# Side-chain changes in a minibinder against a gamma-glutamylcyclotransferase

The target is a gamma-glutamylcyclotransferase from the bacterial family Methylococcaceae. The site addressed here consists largely of loops and adjoining helical residues, where several glutamates lie among aromatic side chains.

Target sequence: MPLNLNRLFVYGSLKRGTDHPMHKRMLRFCSFLEPARMQGYLYQLEGYPGAVQTGDDQWIQGELYRIEQAVGLFDLLDGYEECSKAFKPPHEYTREAIEVITESGQQLRAWVYLYNFSITGRQRIASGCY

Starting design, a helical minibinder of 93 residues: HLTEEQKEAIRALMRELEEAARAQAREEGEDPEQALAEMRASPSYLRVMGSLERGRIDDLEAFMESLRILARRYAGGAVGEEAIERLRELLRQ

Modelled complex:
């Protein structure tokens, strides 16, 4: 299986059906592939979720997208997630390449926005579904 | 815990930011209500409104940076650093 960094995994407000204004904008640069999951803990933040990676048998359910125009997509999403070079560190989210498992059973790497701050006192979303 | 004066000062600055975002969108030939919807969905906006809802600010530096991001990204800098700093001073009292 080729390592391919032309995939994006989303687990929160950018999923289909959320009515989030950024969902439609990102579709100019990527297209939905299928549901997928990553190993991690999902936390409720200020009306949006944050994912923390883990090796435990805990799963976050999300969606996998094919990246058609990476420059446009990351300009848009790094800006929206406030983690581009225009924002002072530390950033609440970092864009990382991680392992995901697709609904069809394929294991591949995808870009994801992971939560980068302390989860002390944050409520975990035990279902893994936002 | 935020006083009522501090809460109202936050609300007033947020109203200024929202009006500035509409004005910036109009100047750029964009839909003002769409621009406002994007601002209101942003992490910075939600962090500010979350602090207001709780009635307390858990991290003042992060709160102030959220306001600067809103001003810079959505309001074209029309709400300047001076207004944000005046709010910071009120919040420290």

All structures and effects on binding are computed, not measured, with each outcome reflecting how a structure prediction model rates the interface.

Three binder helices meet the site. Helix 2 lies against target H20, P21, R25 and Y80. Helix 3 faces target tyrosines Y48 and Y80 and glutamates E46, E82 and E92, while helix 4 rests on target G79 and F87. Each candidate is made from the best design so far, called the parent, and is compared with it. The starting design is the first parent.

## Contacts on helices 3 and 4

The first candidate carries P43V in helix 3 and is predicted to bind more weakly. In the parent, the proline ring sits against target Y48, Y80 and E82, whereas the valine version has no reliable placement on the target. Valine is also compact and nonpolar, but it branches next to the backbone and may fit this spot or the helix less well. Proline is retained.

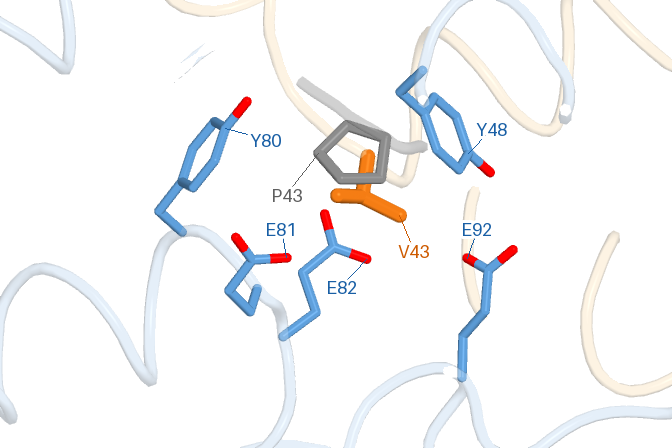
P43V beside target Y48, Y80, E81, E82 and E92, with the old side chain in gray, the new one in orange and target residues in blue. In every panel, a dashed line is a polar contact in that particular model; some don't hold up in repeat predictions, and the text doesn't count them.

R54F, farther along helix 3, has a negative predicted effect. The parent's arginine forms a salt bridge with target E46, an interaction that an uncharged aromatic ring cannot make. The candidate's binding mode is uncertain, so the lost charge pair is a likely but inferred cause. The change is dropped.

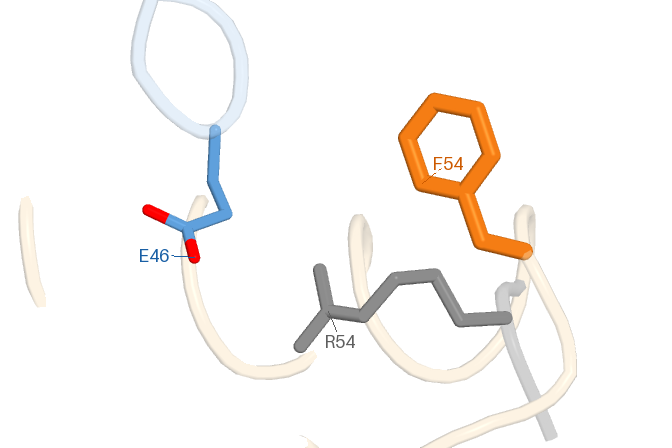
R54F shown with target E46.

In helix 4, R73G is expected to reduce affinity. Although charged, binder R73 contributes through packing, lying against target G79 and F87. Glycine removes the whole side chain and tends to loosen helices, and either effect could explain why no dependable complex emerges. The parent stands.

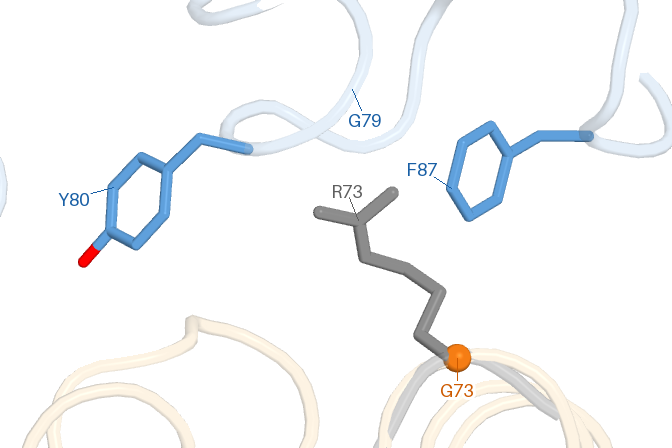
R73G laid onto the parent's pose, with target G79, Y80 and F87.

The I69R candidate, also changed in helix 4, is inferior by the score. Isoleucine offers a nonpolar surface to the ring of target F87. Arginine can stack on aromatic rings too, but here its contacts cannot be assigned with confidence. A compact hydrophobic group appears to be the better partner, and binder I69 stays.

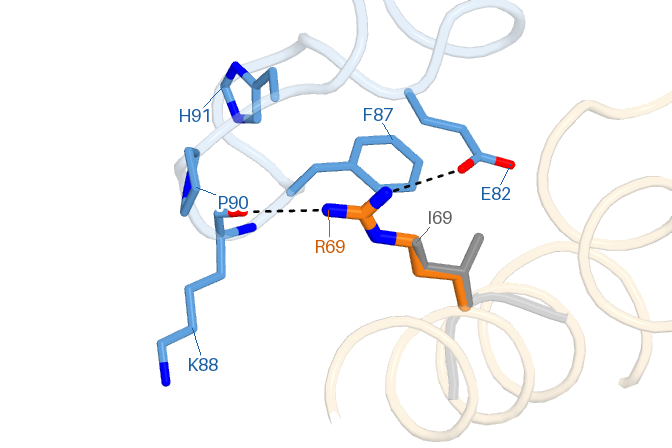
I69R among target E82, F87, K88, P90 and H91.

## Helix 2 and the surface around target P21

E38K reverses a charge on helix 2 and is predicted to be damaging. Binder E38 rests on target P21 and forms a salt bridge with target R25. With lysine, the docking becomes uncertain, plausibly because an attraction to that arginine has turned into a repulsion. The change is not kept.

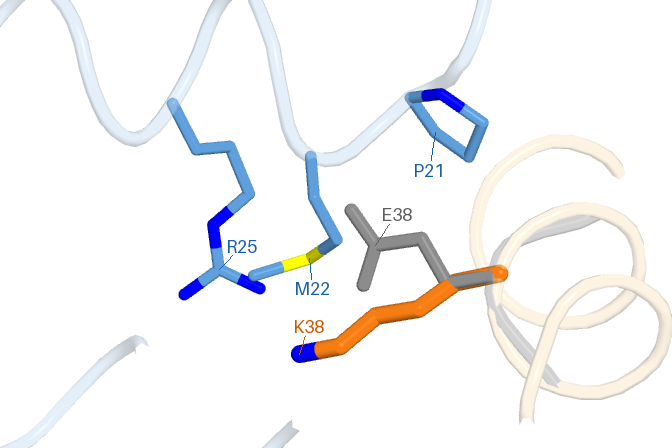
E38K superimposed on the parent's pose, near target P21, M22 and R25.

One helical turn away, A41K gives a candidate predicted to bind more weakly. The parent's alanine tucks against target H20 and P21, and its backbone hydrogen-bonds to target Y80. Such a close approach probably leaves little room for lysine, although the new complex is too poorly defined to confirm crowding. Alanine remains.

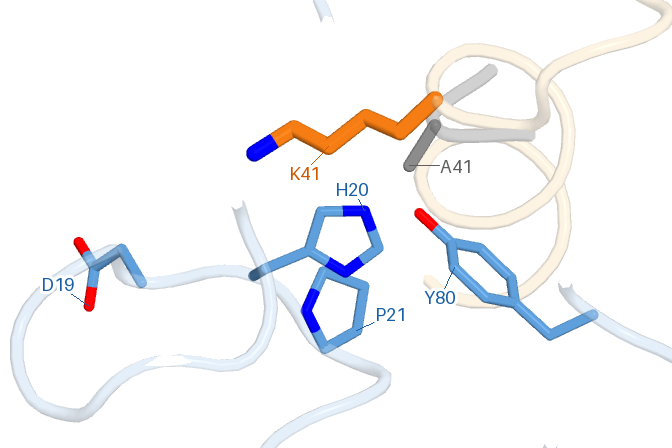
A41K with target D19, H20, P21 and Y80.

For E38R, the predicted effect is negative. Like lysine, arginine removes the carboxylate that pairs with target R25 and puts a positive charge in its place, and no trustworthy arrangement results. The two candidates suggest that this basic patch prefers an acidic partner, despite the glutamates elsewhere on the target. The parent keeps E38.

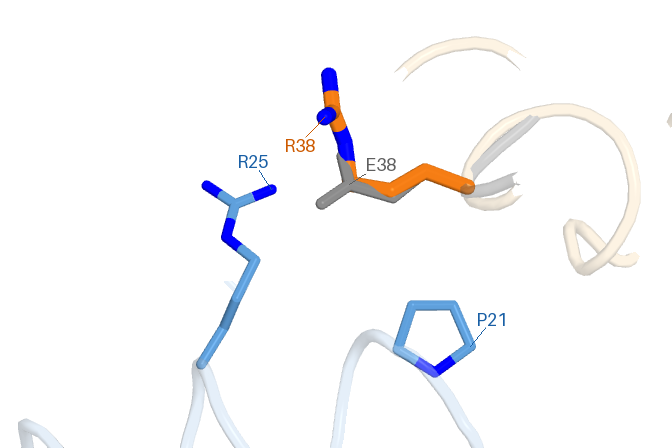
E38R laid onto the parent's pose, beside target P21 and R25.

A41I is expected to reduce affinity. Isoleucine preserves the nonpolar character of the alanine that meets target H20 and P21, yet the binder is no longer placed convincingly. Since a charged and a hydrophobic replacement both fall short, added bulk is the simplest shared explanation. The starting design is still the parent.

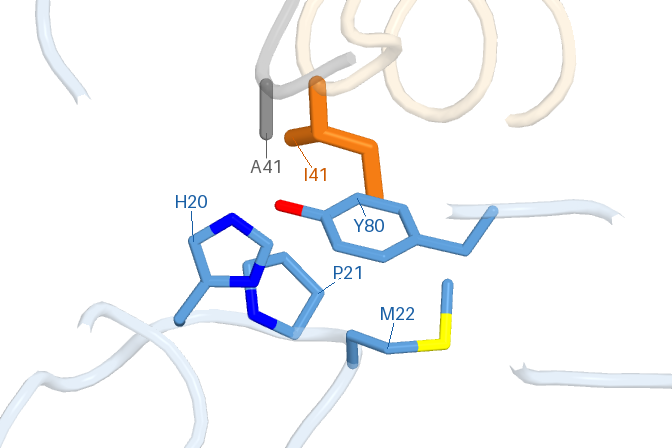
A41I next to target H20, P21, M22 and Y80.

## The polar contacts of helix 3

The candidate with R47H is inferior by the score. Binder R47 lies against target E46, hydrogen-bonds to target Y48 and forms salt bridges with target E82 and E92. Histidine is shorter and mostly uncharged at neutral pH, so it probably cannot span this network. Its own contacts are unresolved, and arginine is kept.

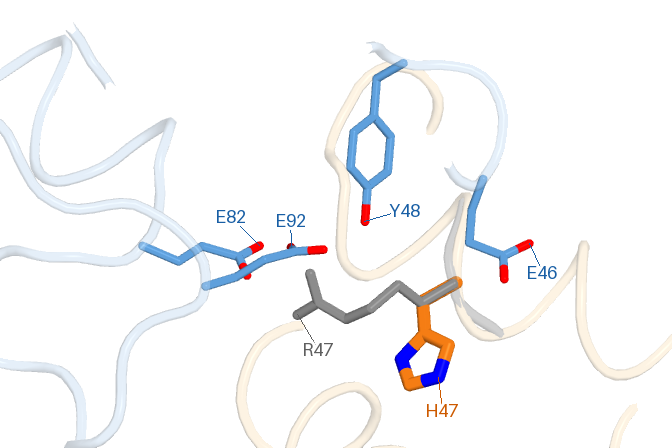
R47H overlaid on the parent's pose, with target E46, Y48, E82 and E92.

S44A removes a hydroxyl group and is predicted to be damaging. The parent's serine hydrogen-bonds to target E82, alongside a backbone hydrogen bond between the same residues. Alanine suits helices but has no polar side chain, and the candidate lacks a well-defined bound position. The hydroxyl therefore seems to matter, and binder S44 remains.

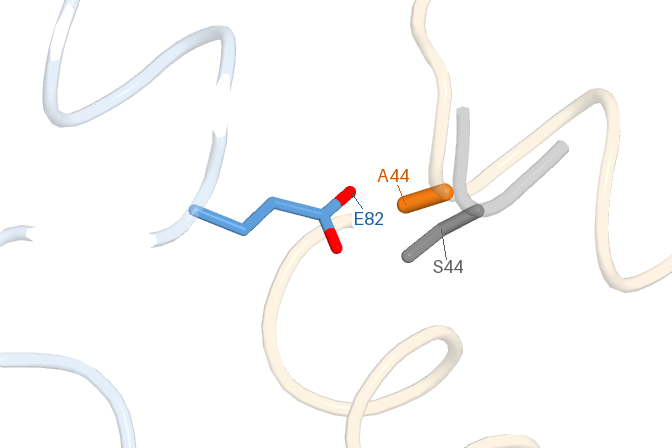
S44A shown with target E82.

## The rim of the interface

R72E reverses a charge on helix 4 and is predicted to be advantageous. Neither the old arginine nor the new glutamate makes a consistent contact with the target, so the contacts do not explain the gain. An indirect effect on charge balance within the binder is possible but untested. This candidate becomes the parent.

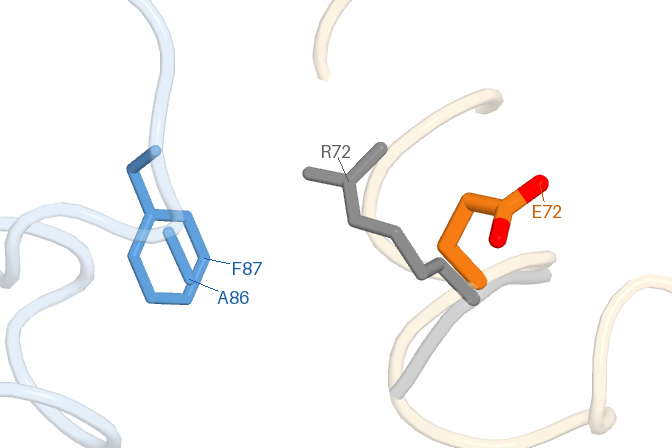
R72E with target A86 and F87.

S42T, in the loop between helices 2 and 3, has a negative predicted effect. The serine only grazes target Y80 and E82, and with threonine the binder's placement is doubtful. Those light contacts say little about the cause, though the added methyl group may disturb the turn that positions both helices. The R72E design remains the parent.

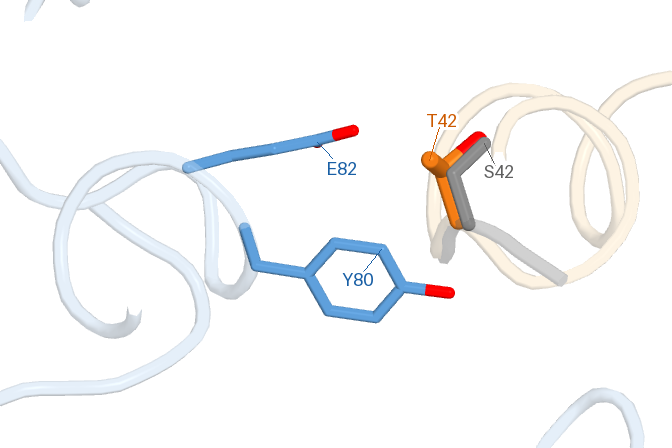
S42T near target Y80 and E82.

With E65R in helix 4, the candidate is predicted to bind much more weakly. Binder E65 makes only a glancing contact with target K88, and the arginine version yields no credible complex. Repulsion from that lysine may contribute, but so faint a contact does not readily account for so large a loss. The change is discarded.

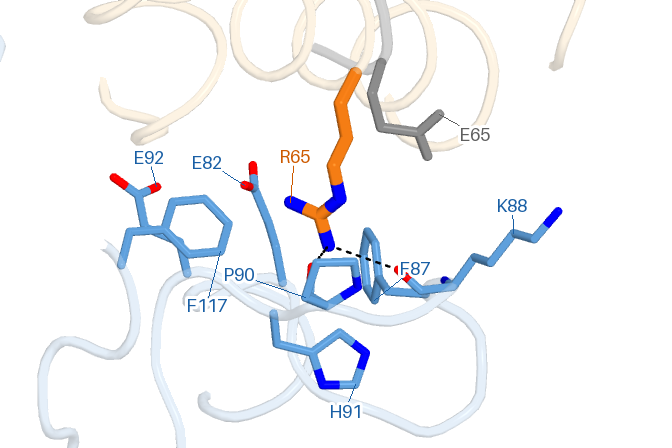
E65R with target E82, F87, K88, P90, H91, E92 and F117.

G50E adds an acidic side chain to helix 3 and is expected to reduce affinity. The parent's glycine lies just within reach of target E46. Where the new glutamate would sit is unclear, but it plausibly brings both bulk and a like charge close to that target carboxylate. Glycine is retained.

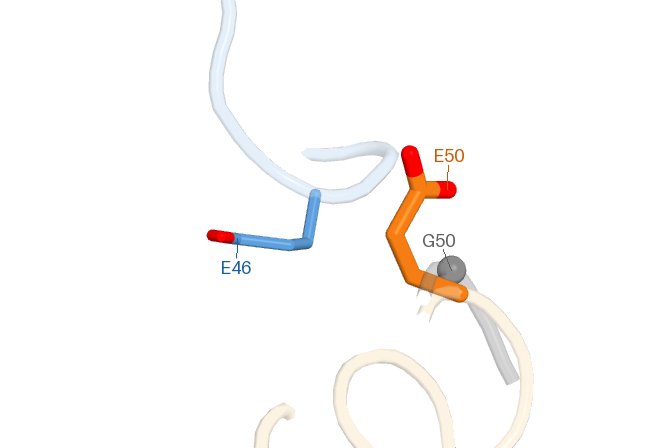
G50E beside target E46.

## The central contacts and their flanks

P43M, in helix 3, is predicted to bind much more tightly. Proline contacts target Y48, Y80 and E82. Methionine keeps target Y48 and E82, gives up Y80 and reaches E81 and Y93, while elsewhere binder I69 loses a contact with target E82. Given the result with valine, the benefit seems to come from a long, flexible side chain rather than from hydrophobicity alone. The new parent carries P43M and R72E.

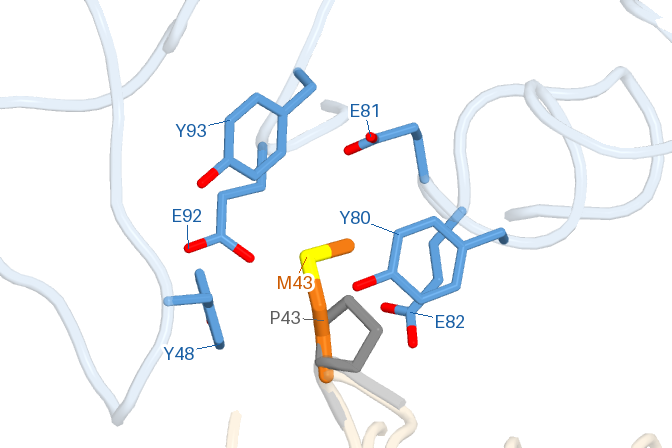
P43M among target Y48, Y80, E81, E82, E92 and Y93.

E72R restores the original helix 4 residue and is predicted to be tolerated, with essentially no difference from the parent. Neither side chain engages the target steadily, although binder I69 regains its contact with target E82. The earlier advantage of glutamate is thus not evident once the binder has M43. With no gain from reverting, the parent keeps E72.

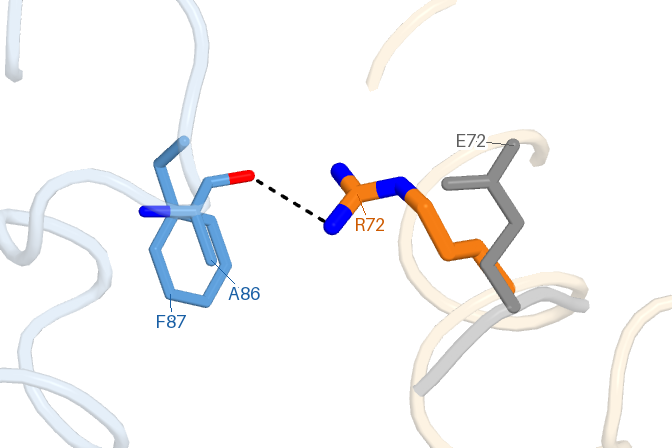
E72R with target A86 and F87.

The R47M candidate, changed in helix 3, is far inferior by the score. The parent's arginine lies against target E46 and Y48, hydrogen-bonds to that tyrosine and pairs with target E82 and E92. Methionine instead touches target P89 and H91, with the binder docked differently. Together with R47H, this suggests that the long, positively charged side chain anchors the binding mode. The change is not carried forward.

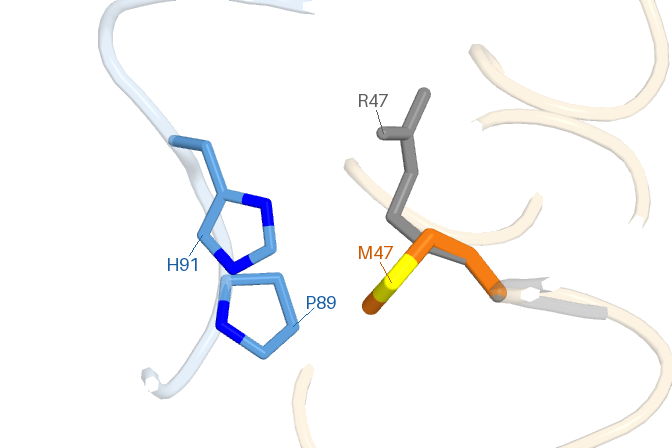
R47M with the parent laid onto the new pose, beside target P89 and H91.

For A41E in helix 2, the predicted effect is strongly negative. In the current parent, alanine still nestles against target H20 and P21, with its backbone hydrogen bond now going to H20. The glutamate version cannot be positioned reliably. Basic, hydrophobic and acidic replacements have all lost to alanine, which points to limited space more than to any one chemistry. The parent is unchanged.

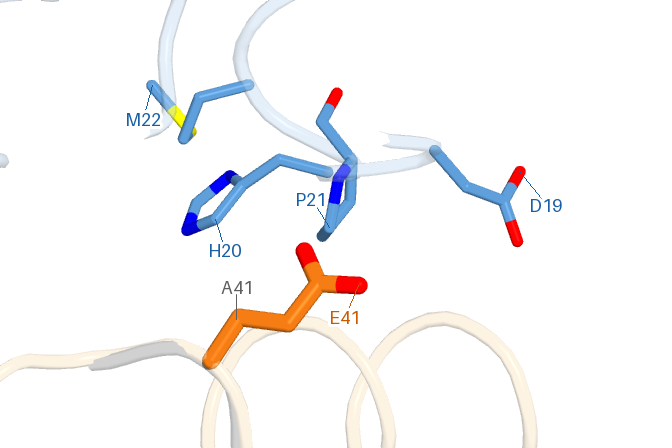
A41E superimposed on the parent's pose, with target D19, H20, P21 and M22.

M43K, in helix 3, is expected to enhance affinity greatly. Lysine keeps methionine's packing against target Y48 and Y93, trades target E82 for Y80, and turns the contact with target E81 into a salt bridge. Binder I69 also touches target E82 again. Lysine appears to meet two needs at once, laying its hydrocarbon chain against the tyrosines and offering its charged tip to the glutamate. This candidate replaces the parent.

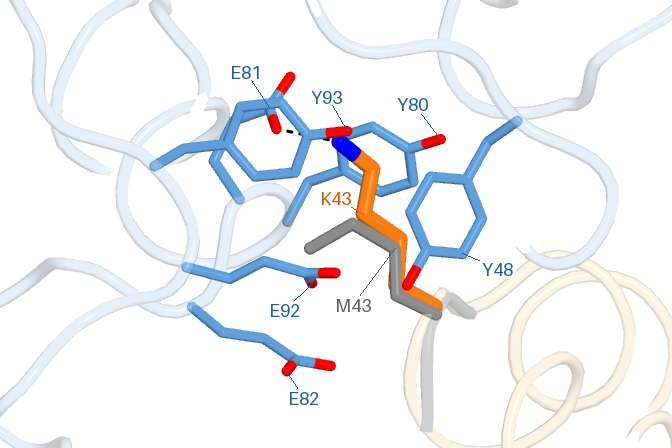
M43K among target Y48, Y80, E81, E82, E92 and Y93.

## The interface as a whole

The best design differs from the start by P43K and R72E. It is predicted to bind much more tightly than the starting design, and its interface is modelled with confidence.

Final sequence: HLTEEQKEAIRALMRELEEAARAQAREEGEDPEQALAEMRASKSYLRVMGSLERGRIDDLEAFMESLRILAERYAGGAVGEEAIERLRELLRQ

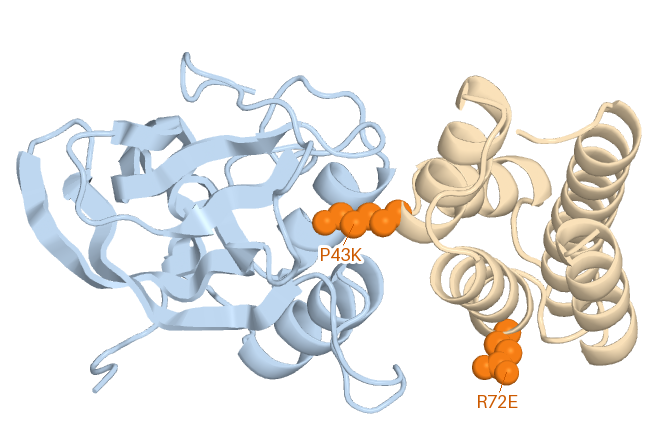
The whole final complex, with the target in pale blue, the binder in pale orange and the side chains changed by P43K and R72E as orange spheres.

The predictions favor a binder whose helix 3 presents long, positively charged side chains to the target's glutamates and tyrosines. At binder position 43, lysine is the best residue tried, reaching target E81 while contacting Y48, Y80 and Y93. Methionine comes next, and valine falls below the original proline. Binder R47 is favored for linking target Y48, E82 and E92, and binder R54 for pairing with target E46. The hydroxyl of binder S44 adds a hydrogen bond to target E82.

On the flanks, the predictions favor an acid at binder position 38 opposite target R25 and a small residue, alanine, at position 41 against target H20 and P21. On helix 4, they favor hydrophobic I69 and the long side chain of R73 over target F87. Glutamate at binder position 72 appears optional, since it helps in one background and makes no clear difference in another.

The changes to avoid, by the same predictions, are added bulk at binder positions 41 and 42, an acid at position 50, and loss of the charge at 47 or 54, the hydroxyl at 44 or the side chain at 73. Positive charge is also disfavored at binder positions 38, 65 and 69. Acidic as the site is, a new basic residue is predicted to help only where it reaches a target carboxylate.